# A nanobody interface with a Streptomyces colicin immunity domain

The site on this colicin immunity domain-containing protein from Streptomyces poses a problem of mixed chemistry. A helical stretch rich in basic residues lies beside hydrophobic side chains, an acidic helix end and a loop that is both acidic and aromatic. A binder must cover the nonpolar surface while compensating the charged groups it removes from water.

The target sequence is: MNDKAARPRHWKTAREVPEGSGAGMQLDLMRRLSRAEIRPGRFAKQWLDARRKALNEGERIGDHLCRALNQVFYALDEYAIDPAFREDGDTTDAELLDIVNRTLARIDGTGMK

The starting nanobody (VHH) sequence is: ELQLVESGGGLVQAGGSLTVSCAASGRTISGYALGWSRQAPGKERELVAGISFAGRTYYADSVKGRFTISRDNAKNTLYLQMNSLKPEDTAMYYCAAKTGGVSLKKLLEAAEYWGQGTQVTVSG

Predicted structure:
């Protein structure tokens, strides 16, 4: 029943990543957070959903982009989505935003030499 | 929707070992903090162990050095290896999940999904 090979879901750079992909959704959410178009808690939940989509669909991305997105993933491990369960030393909303902005700068090449 | 099903409980002699498992379905467990709690008859449910989606772990003092929590995202499964079991470990063991980061000590309060439990009984 398969008359054509499935297209590879491999993208080296952020520019190559389709908007509808899990990786594309992760990037879009980061830009929305940077523009204050989504609150940090909602960002965190939706970003993790997009990461699961990327895994489920077998997406592969270049090492530089992968390390950048992993930086956000690991930051979210210490970010309590629900403020009621936050503790001293947890990543704050402001710290999460800062991490996302620095990550976008690395992805866009504006903050690295 | 994430669903959690525990298995592997049973009867074991004091000093013995047992592994309980929690199979997840409906979603992958990536991005979820996971944990095990237990409840003995007449007692409050207590957190036994937790593991963050990045792999950080927490253990209750009563089980440190005897229990090991682990996760296998590829198999969508959480494990609790229990060694040197004692009669006071007898309880119904429940798997729990929370989206995103959380202080693992708070996982009982924060959990969004729970399994139905598997009974562990330690005799002797």
């Amino acid at each position: 029943m398969n008359d054509k090979a499935a297209r590879p879901r491999h993208w080296k750079t952020a520019r190559e990543v389709p908007e509808g992909s899990g990786a594309g959704m992760q990037l879009d959410l980061m830009r929305r957070l940077s523009r204050a178009e989504i609150r940090p808690g909602r960002f965190a939940k939706q970003w993790l959903d997009a990461r699961r989509k990327a895994l489920n669909e077998g997406e592969r991305i270049g090492d530089h982009l992968c390390r950048a997105l992993n930086q956000v993933f690991y930051a979210l491990d210490e970010y309590a989505i629900d403020p009621a369960f936050r503790e001293d030393g947890d990543t704050t909303d402001a710290e999460l935003l800062d991490i996302v902005n620095r990550t976008l700068a690395r992805i866009d090449g504006t903050g690295m030499k | 929707e994430l669903q959690l099903v525990e298995s592997g409980g049973g009867l074991v002699q004091a000093g013995g070992s047992l592994t309980v498992s929690c199979a997840a379905s409906g979603r992958t467990i990536s991005g979820y903090a996971l944990g095990w709690s237990r409840q003995a008859p007449g007692k409050e449910r207590e957190l036994v162990a937790g593991i963050s989606f990045a792999g950080r772990t927490y253990y209750a003092d009563s089980v440190k050095g005897r229990f090991t929590i682990s996760r296998d995202n590829a198999k969508n499964t959480l494990y609790l290896q229990m060694n040197s079991l004692k009669p006071e470990d007898t309880a119904m063991y429940y798997c729990a999940a929370k989206t995103g980061g959380v202080s693992l000590k708070k996982l009982l309060e924060a959990a969004e999904y729970w399994g139905q439990g598997t009974q562990v009984t330690v005799s002797g």

All structures and binding outcomes here are computed predictions, not measurements. Numbering runs sequentially along each chain and follows no antibody scheme. Each candidate is built on, and compared with, the best design so far, called the reference.

## CDR2 and the hydrophobic patch

In the starting design, binder Phe53 lies against target Leu48, Phe73, Leu76 and Asp77. Target Asp77 also forms hydrogen bonds with binder Ser52 and the backbone of Phe53 and Ala54, and a salt bridge with binder Arg56.

At first pass, Phe53 to Leu with Ala54 to Thr seems neutral for predicted binding. The smaller leucine no longer reaches target Leu48 or Leu76, while threonine adds contact with target Phe73 and a hydrogen bond to Asp77. Loss and gain may cancel, and the reference is unchanged.

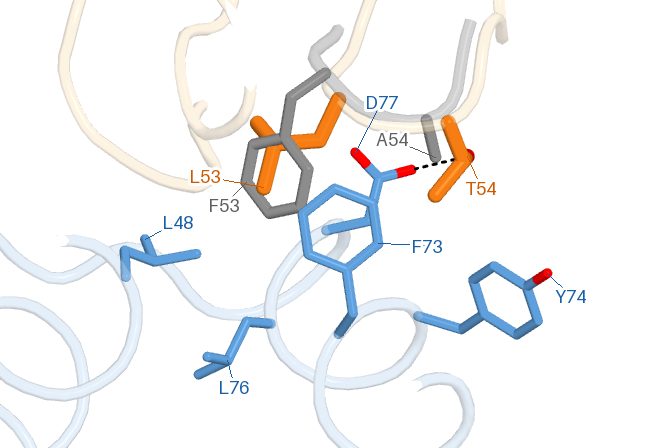
Phe53 to Leu and Ala54 to Thr near target Phe73, Tyr74 and Asp77, with old side chains gray, new ones orange and target residues blue. Throughout, dashed lines are the polar contacts of just the one model drawn; the text follows the consensus of the predictions, so the two can differ.

Modelling places Ser30 to Ile with Phe53 to Leu about level with the reference. Isoleucine keeps the backbone hydrogen bond to target Arg52 and reaches Leu55, perhaps offsetting the leucine's lost contact with target Leu76. Neither substitution is retained.

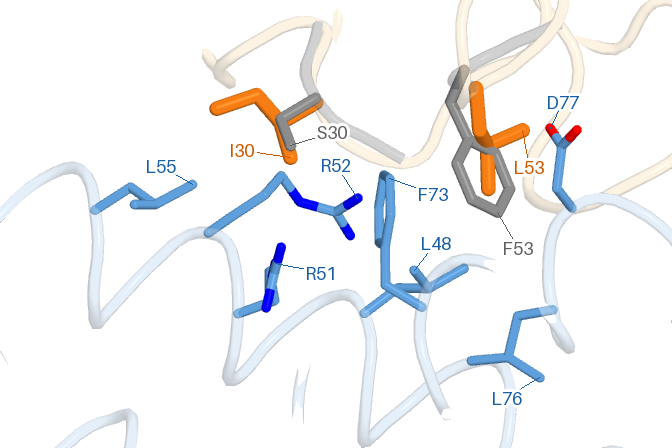
Ser30 to Ile and Phe53 to Leu near target Arg52, Leu55, Phe73 and Leu76.

Bearing Tyr32 to Ile and Phe53 to Leu, the binder is predicted to bind less strongly. Isoleucine fails to replace the tyrosine's packing against target Arg52, and binder Ser30 loses its bond to that arginine. The backbone of binder Gly101 also trades target Leu76 and Tyr79 for Ile81, suggesting a wider shift.

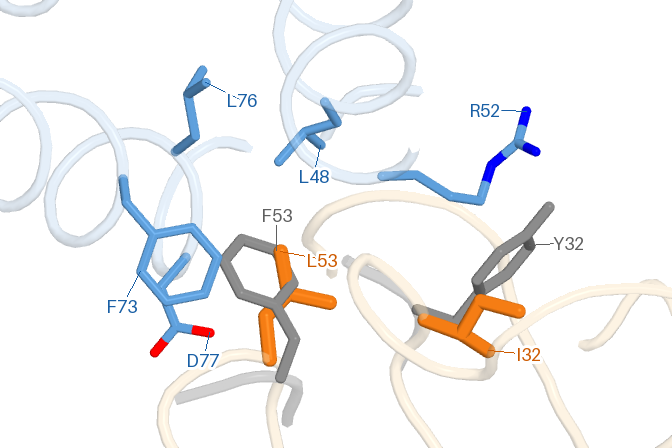
Tyr32 to Ile and Phe53 to Leu near target Leu48, Arg52 and Phe73.

## CDR3 and its neighbouring loops

If the binder takes on Gly101 to Glu and Ser103 to Ala, its engagement is expected to be severely impaired. In the reference, the glycine pairs backbone to backbone with target Leu76 and Tyr79, and the serine hydrogen-bonds to target Glu87. The candidate has no reliable bound structure. A glutamate may be crowded and repelled on this acidic surface, but removing the serine hydroxyl could also matter.

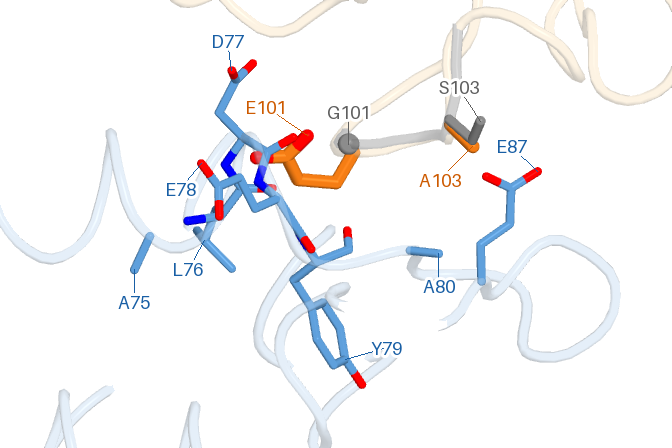
Gly101 to Glu and Ser103 to Ala, overlaid on the reference pose near target Leu76, Tyr79 and Glu87.

With Leu34 to Met and Phe53 to Leu, predicted affinity decreases. Binder position 34 makes no steady target contact with either side chain, while Leu53 gives up packing against target Leu76 and Asp77. Binder Ser30 and Tyr32 also release target Arg52, so methionine may disturb CDR1 indirectly, though its effect is not isolated.

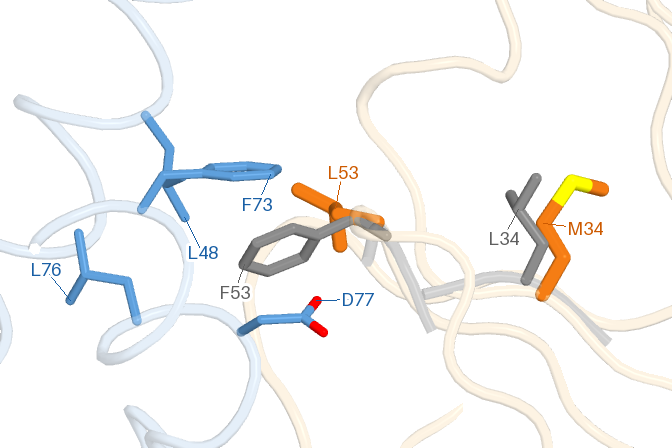
Leu34 to Met and Phe53 to Leu, shown with target Leu48, Phe73, Leu76 and Asp77.

Phe53 to Leu with Glu109 to Ala appears to hurt predicted binding badly. The glutamate rests against target Phe85, which the short alanine only grazes. The leucine again covers less of its patch, and binder Ser30 and Tyr32 lose target Arg52. Thinning the packing in separate regions at once may explain the size of the decline.

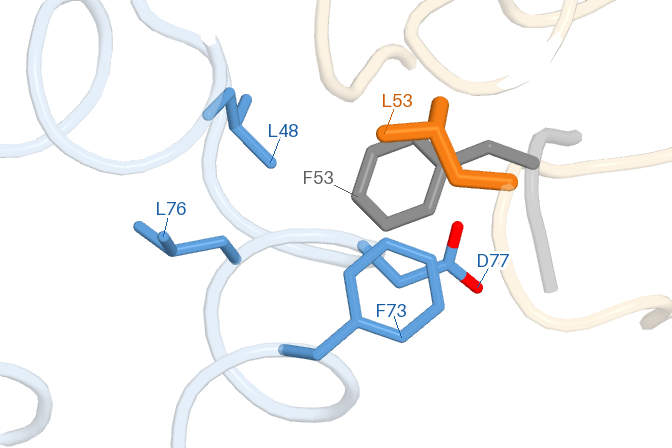
Phe53 to Leu among target Leu48, Phe73, Leu76 and Asp77.

Computation ranks Tyr32 to Asp with Gly101 to Val far below the reference, and yields no dependable pose. Aspartate removes the ring that lies against target Arg52, while valine puts a branched side chain where the two backbones meet. Together with the glutamate candidate, this suggests that binder position 101 has little room, although neither tests it alone.

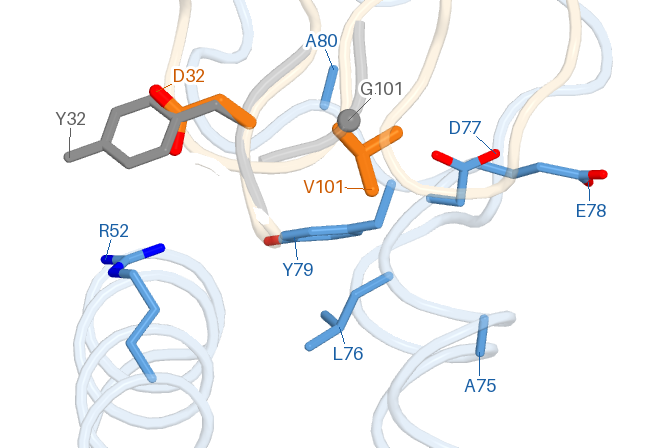
Tyr32 to Asp and Gly101 to Val, overlaid on the reference pose near target Arg52, Leu76 and Tyr79.

Carrying Ser52 to Tyr and Ala110 to Ile, the binder is predicted to bind far less strongly, and its placement becomes uncertain. The serine bonds to target Asp77 and the alanine touches target Phe85. Tyrosine holds its hydroxyl much farther from the backbone and probably cannot reproduce the serine's bond, but either substitution could contribute.

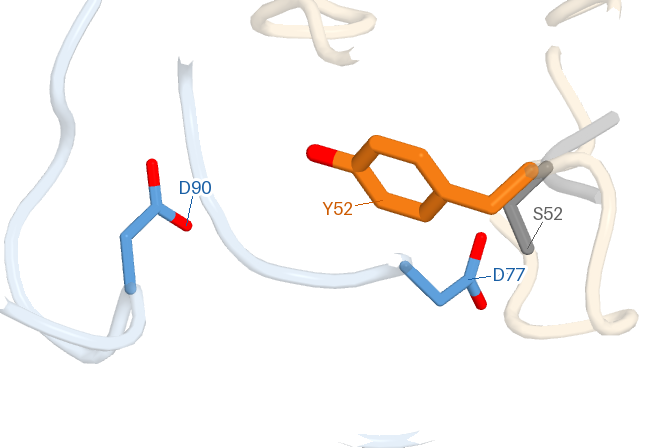
Ser52 to Tyr, shown with target Asp77 and Asp90.

If Ala54 to Thr is combined with Gly100 to Tyr, modelled engagement is greatly impaired. Threonine adds contact with target Phe73, and tyrosine reaches target Lys45 and Ile81 from a position that scarcely touched the surface. However, binder Gly101 loses its backbone bonds to target Leu76 and Tyr79. The ring plausibly props the loop away from the target.

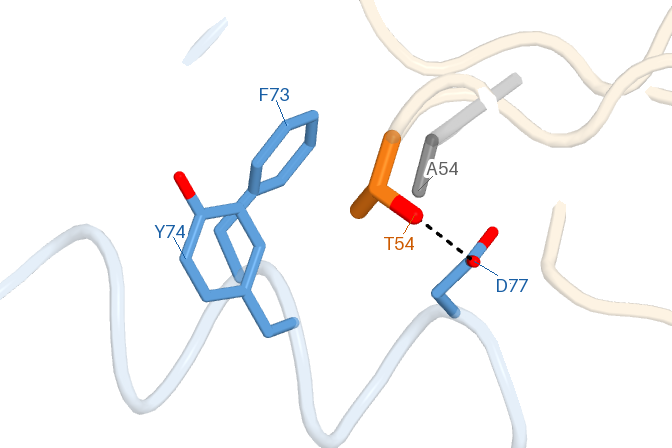
Ala54 to Thr beside target Phe73, Tyr74 and Asp77.

For Ser30 to Gly with Phe53 to Val, predicted affinity falls sharply, and no trustworthy complex emerges. Valine is probably too short to span target Leu48, Phe73 and Leu76 as phenylalanine does. Glycine may also loosen the stretch of binder backbone that bonds to target Arg52.

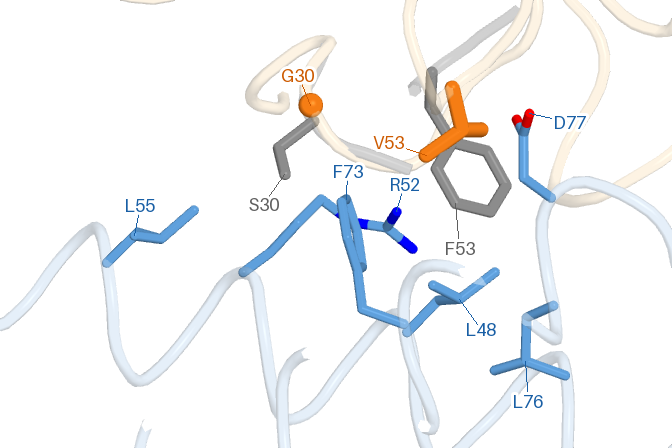
Ser30 to Gly and Phe53 to Val, overlaid on the reference pose near target Leu48, Arg52 and Phe73.

Ser103 to Ala with Ala110 to Tyr seems very damaging to predicted binding. Alanine cannot make the serine's hydrogen bond to target Glu87, and tyrosine may be too large for the space beside target Phe85. With no credible bound arrangement, both explanations remain conjecture, and the starting design is still the reference.

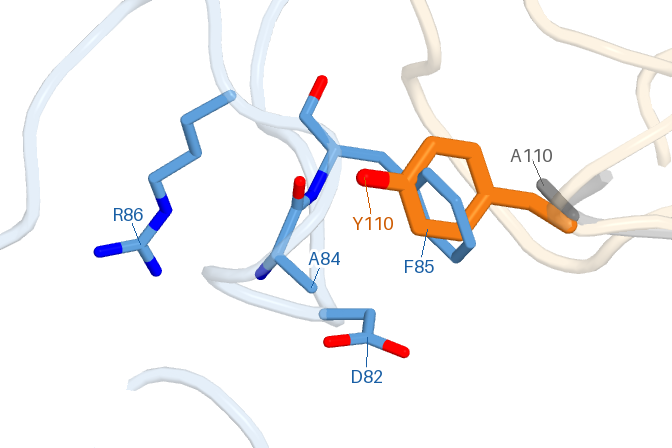
Ala110 to Tyr, overlaid on the reference pose near target Asp82, Phe85 and Arg86.

## CDR1 and the basic helix

Modelling places Ser30 to Asp above the reference. Aspartate preserves the backbone hydrogen bond to target Arg52, packs against Arg51 and Leu55, and forms a salt bridge with Arg51. The gain belongs to this lone substitution and most likely reflects a carboxylate meeting the basic face of the helix. This candidate becomes the reference.

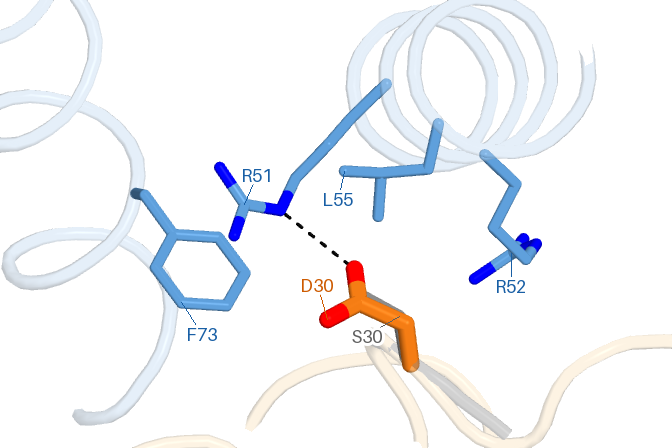
Ser30 to Asp beside target Arg51, Arg52 and Leu55.

Bearing Gly31 to Leu, the binder is expected to bind much less strongly. Glycine only brushes target Leu48, Arg52 and Phe73, whereas leucine presses against these as well as Arg51 and Leu55. Yet binder Asp30 loses its salt bridge to target Arg51, and binder Thr28 loses contact with target Arg52. The added bulk apparently displaces interactions worth more than its own.

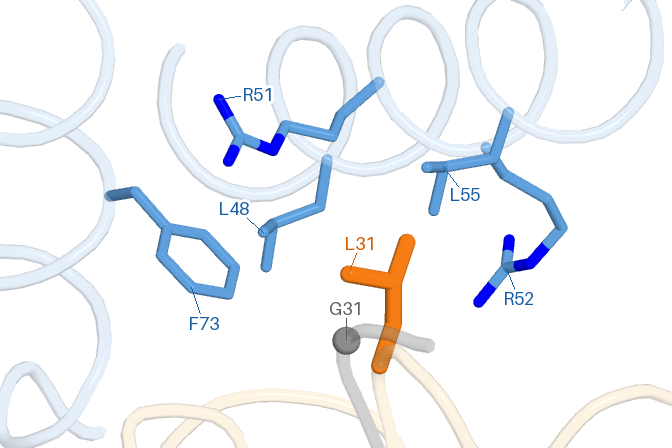
Gly31 to Leu among target Leu48, Arg51, Arg52, Leu55 and Phe73.

If the binder takes on Gly31 to Tyr and Ser52 to Tyr, its predicted engagement is heavily impaired, and it cannot be placed with confidence. Large rings replace small residues facing target Arg52 and Asp77, respectively. Crowding is a reasonable inference, consistent with the earlier enlargements at both positions.

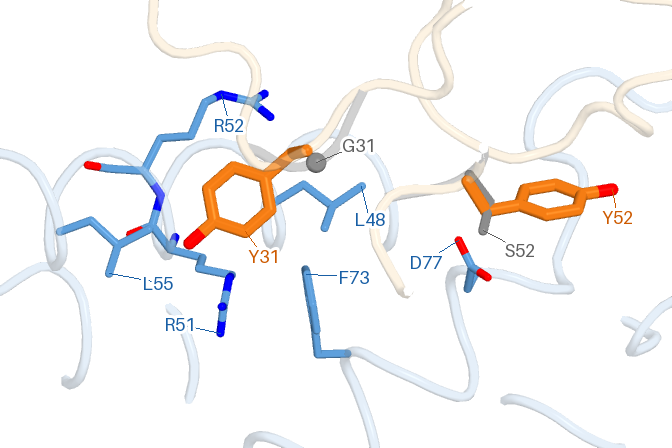
Gly31 to Tyr and Ser52 to Tyr, overlaid on the reference pose near target Arg52, Phe73 and Asp77.

## CDR3 between the helix and the target loop

With Leu108 to Gly and Ala110 to Ile, predicted affinity increases. Binder position 108 has no steady target contact before or after, while isoleucine offers target Phe85 a larger nonpolar surface than alanine. Binder Thr99 gains a hydrogen bond to target Arg52, although binder Lys106 loses its salt bridge to target Glu87. Fuller packing or a more flexible loop could be responsible, and both substitutions are carried forward. The tolerance of Ile110 here points to Tyr52 as the likelier problem in their earlier pairing.

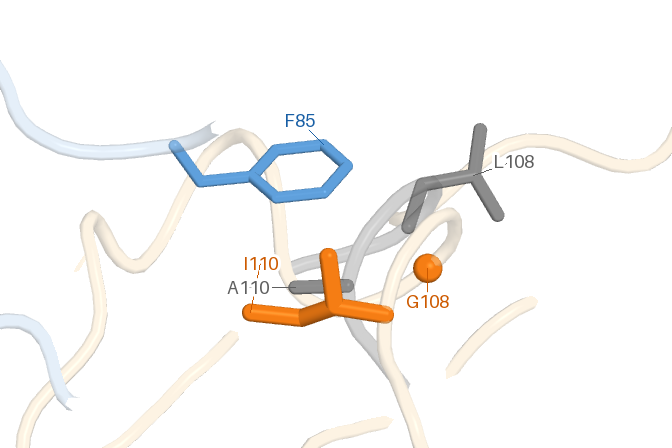
Leu108 to Gly and Ala110 to Ile, shown with target Phe85.

Thr99 to Asp with Lys106 to His appears to help predicted binding. Aspartate turns the hydrogen bond with target Arg52 into a salt bridge, despite the like charge of target Asp49 nearby. Histidine keeps the contact with target Phe85 and hydrogen-bonds to Glu87, which binder Ser103 relinquishes. Binder Glu112 also gains a salt bridge to target Lys45. Improved polar pairing is a plausible cause, though the two contributions cannot be separated, and both substitutions enter the reference.

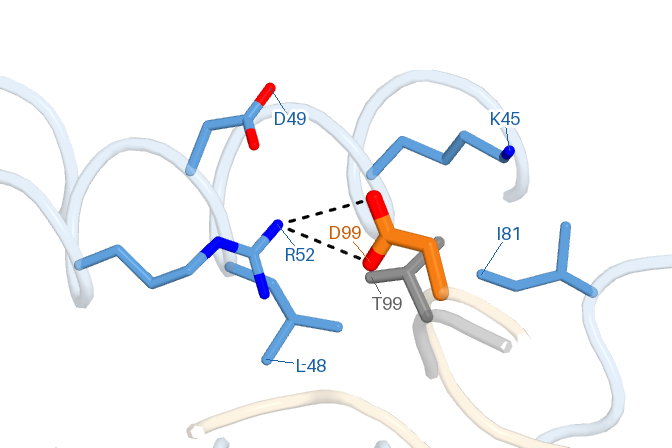
Thr99 to Asp near target Lys45, Asp49 and Arg52.

## Contacts across the three binder loops

Computation ranks Asp30 to Glu with Ile110 to His far below the reference. Glutamate retains the salt bridge to target Arg51, though it stops packing against that residue, and histidine still touches target Phe85. Binder Gly101 loses its backbone bond to target Ile81, but new salt bridges appear elsewhere. The contacts do not readily explain so large a decline.

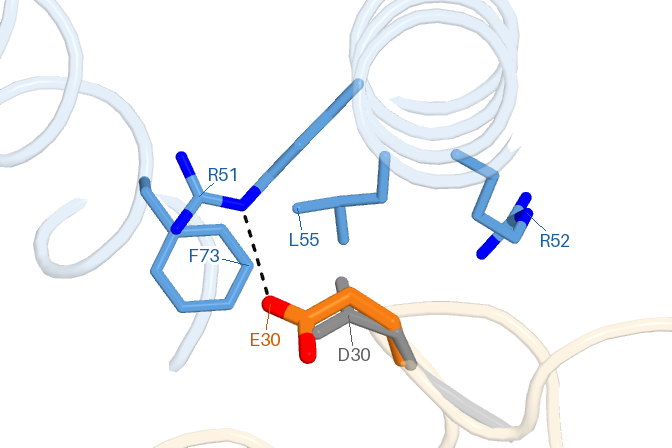
Asp30 to Glu beside target Arg51, Arg52, Leu55 and Phe73.

Bearing Ala54 to Thr and Gly100 to Tyr in this newer background, the binder is predicted to bind far more weakly. Threonine adds a hydrogen bond to target Asp77, and tyrosine again meets target Lys45 and Ile81. Binder Asp99 loses its salt bridge to target Arg52, and binder Gly101 its bond to target Ile81. Since Thr54 also occurs in a neutral candidate, suspicion falls mainly on the tyrosine.

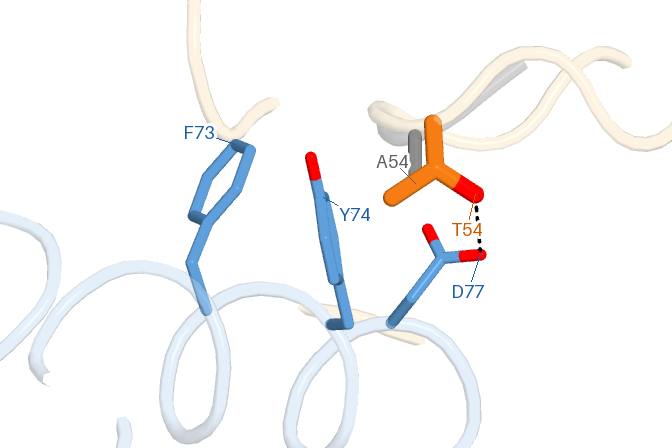
Ala54 to Thr near target Phe73, Tyr74 and Asp77.

If the binder takes on Phe53 to Leu alone, its engagement is expected to be greatly impaired. Leucine keeps target Leu48 and Phe73 and the backbone bond to Asp77, but no longer packs against Leu76 or Asp77. Binder Asp30 also loses its bonds to target Arg51 and Arg52, so the aromatic ring may help seat CDR1. The earlier neutral results with Leu53 could reflect compensation by the accompanying substitutions, or a background with no Asp30 salt bridge to lose.

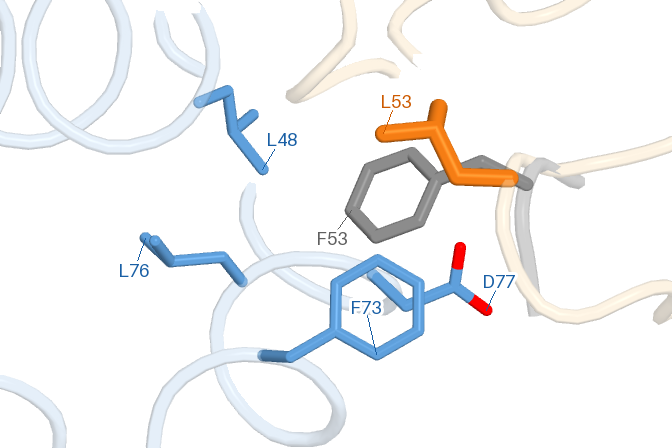
Phe53 to Leu beside target Leu48, Phe73, Leu76 and Asp77.

## The interface as a whole

The best design overall carries Ser30 to Asp, Thr99 to Asp, Lys106 to His, Leu108 to Gly and Ala110 to Ile. Its predicted binding is far better than that of the starting design, and its interface is modelled with confidence.

Its sequence is: ELQLVESGGGLVQAGGSLTVSCAASGRTIDGYALGWSRQAPGKERELVAGISFAGRTYYADSVKGRFTISRDNAKNTLYLQMNSLKPEDTAMYYCAAKDGGVSLKHLGEIAEYWGQGTQVTVSG

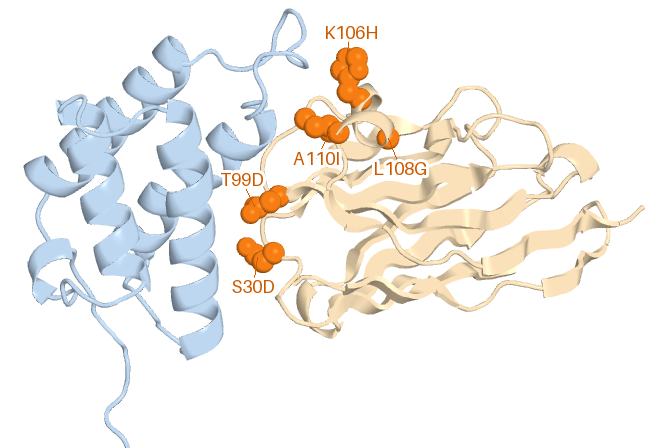
The whole final complex, with the target pale blue, the binder pale orange and side chains that differ from the start as orange spheres.

The predictions favor a binder centred on an aromatic Phe53, spanning target Leu48, Phe73 and Leu76, with binder Ser52, Arg56 and the CDR2 backbone surrounding target Asp77. Along the basic helix they favor acidic side chains: binder Asp30, Asp99 and Glu112 pair with target Arg51, Arg52 and Lys45, respectively, while binder Tyr32 lies against target Arg52. At the target loop, they favor binder His106, Glu109 and Ile110 around target Phe85, with binder Lys105 and His106 as polar partners for target Glu87. Support for binder positions 99, 106, 108 and 110 comes only from paired substitutions.

The predictions disfavor shrinking binder Phe53, and candidates that shorten Tyr32 or Glu109 also fare poorly. They likewise disfavor bulk at binder Gly31, Ser52, Gly100 and Gly101, though only position 31 is tested alone. At these positions small residues appear to let the loops approach closely enough to form their hydrogen bonds and salt bridges.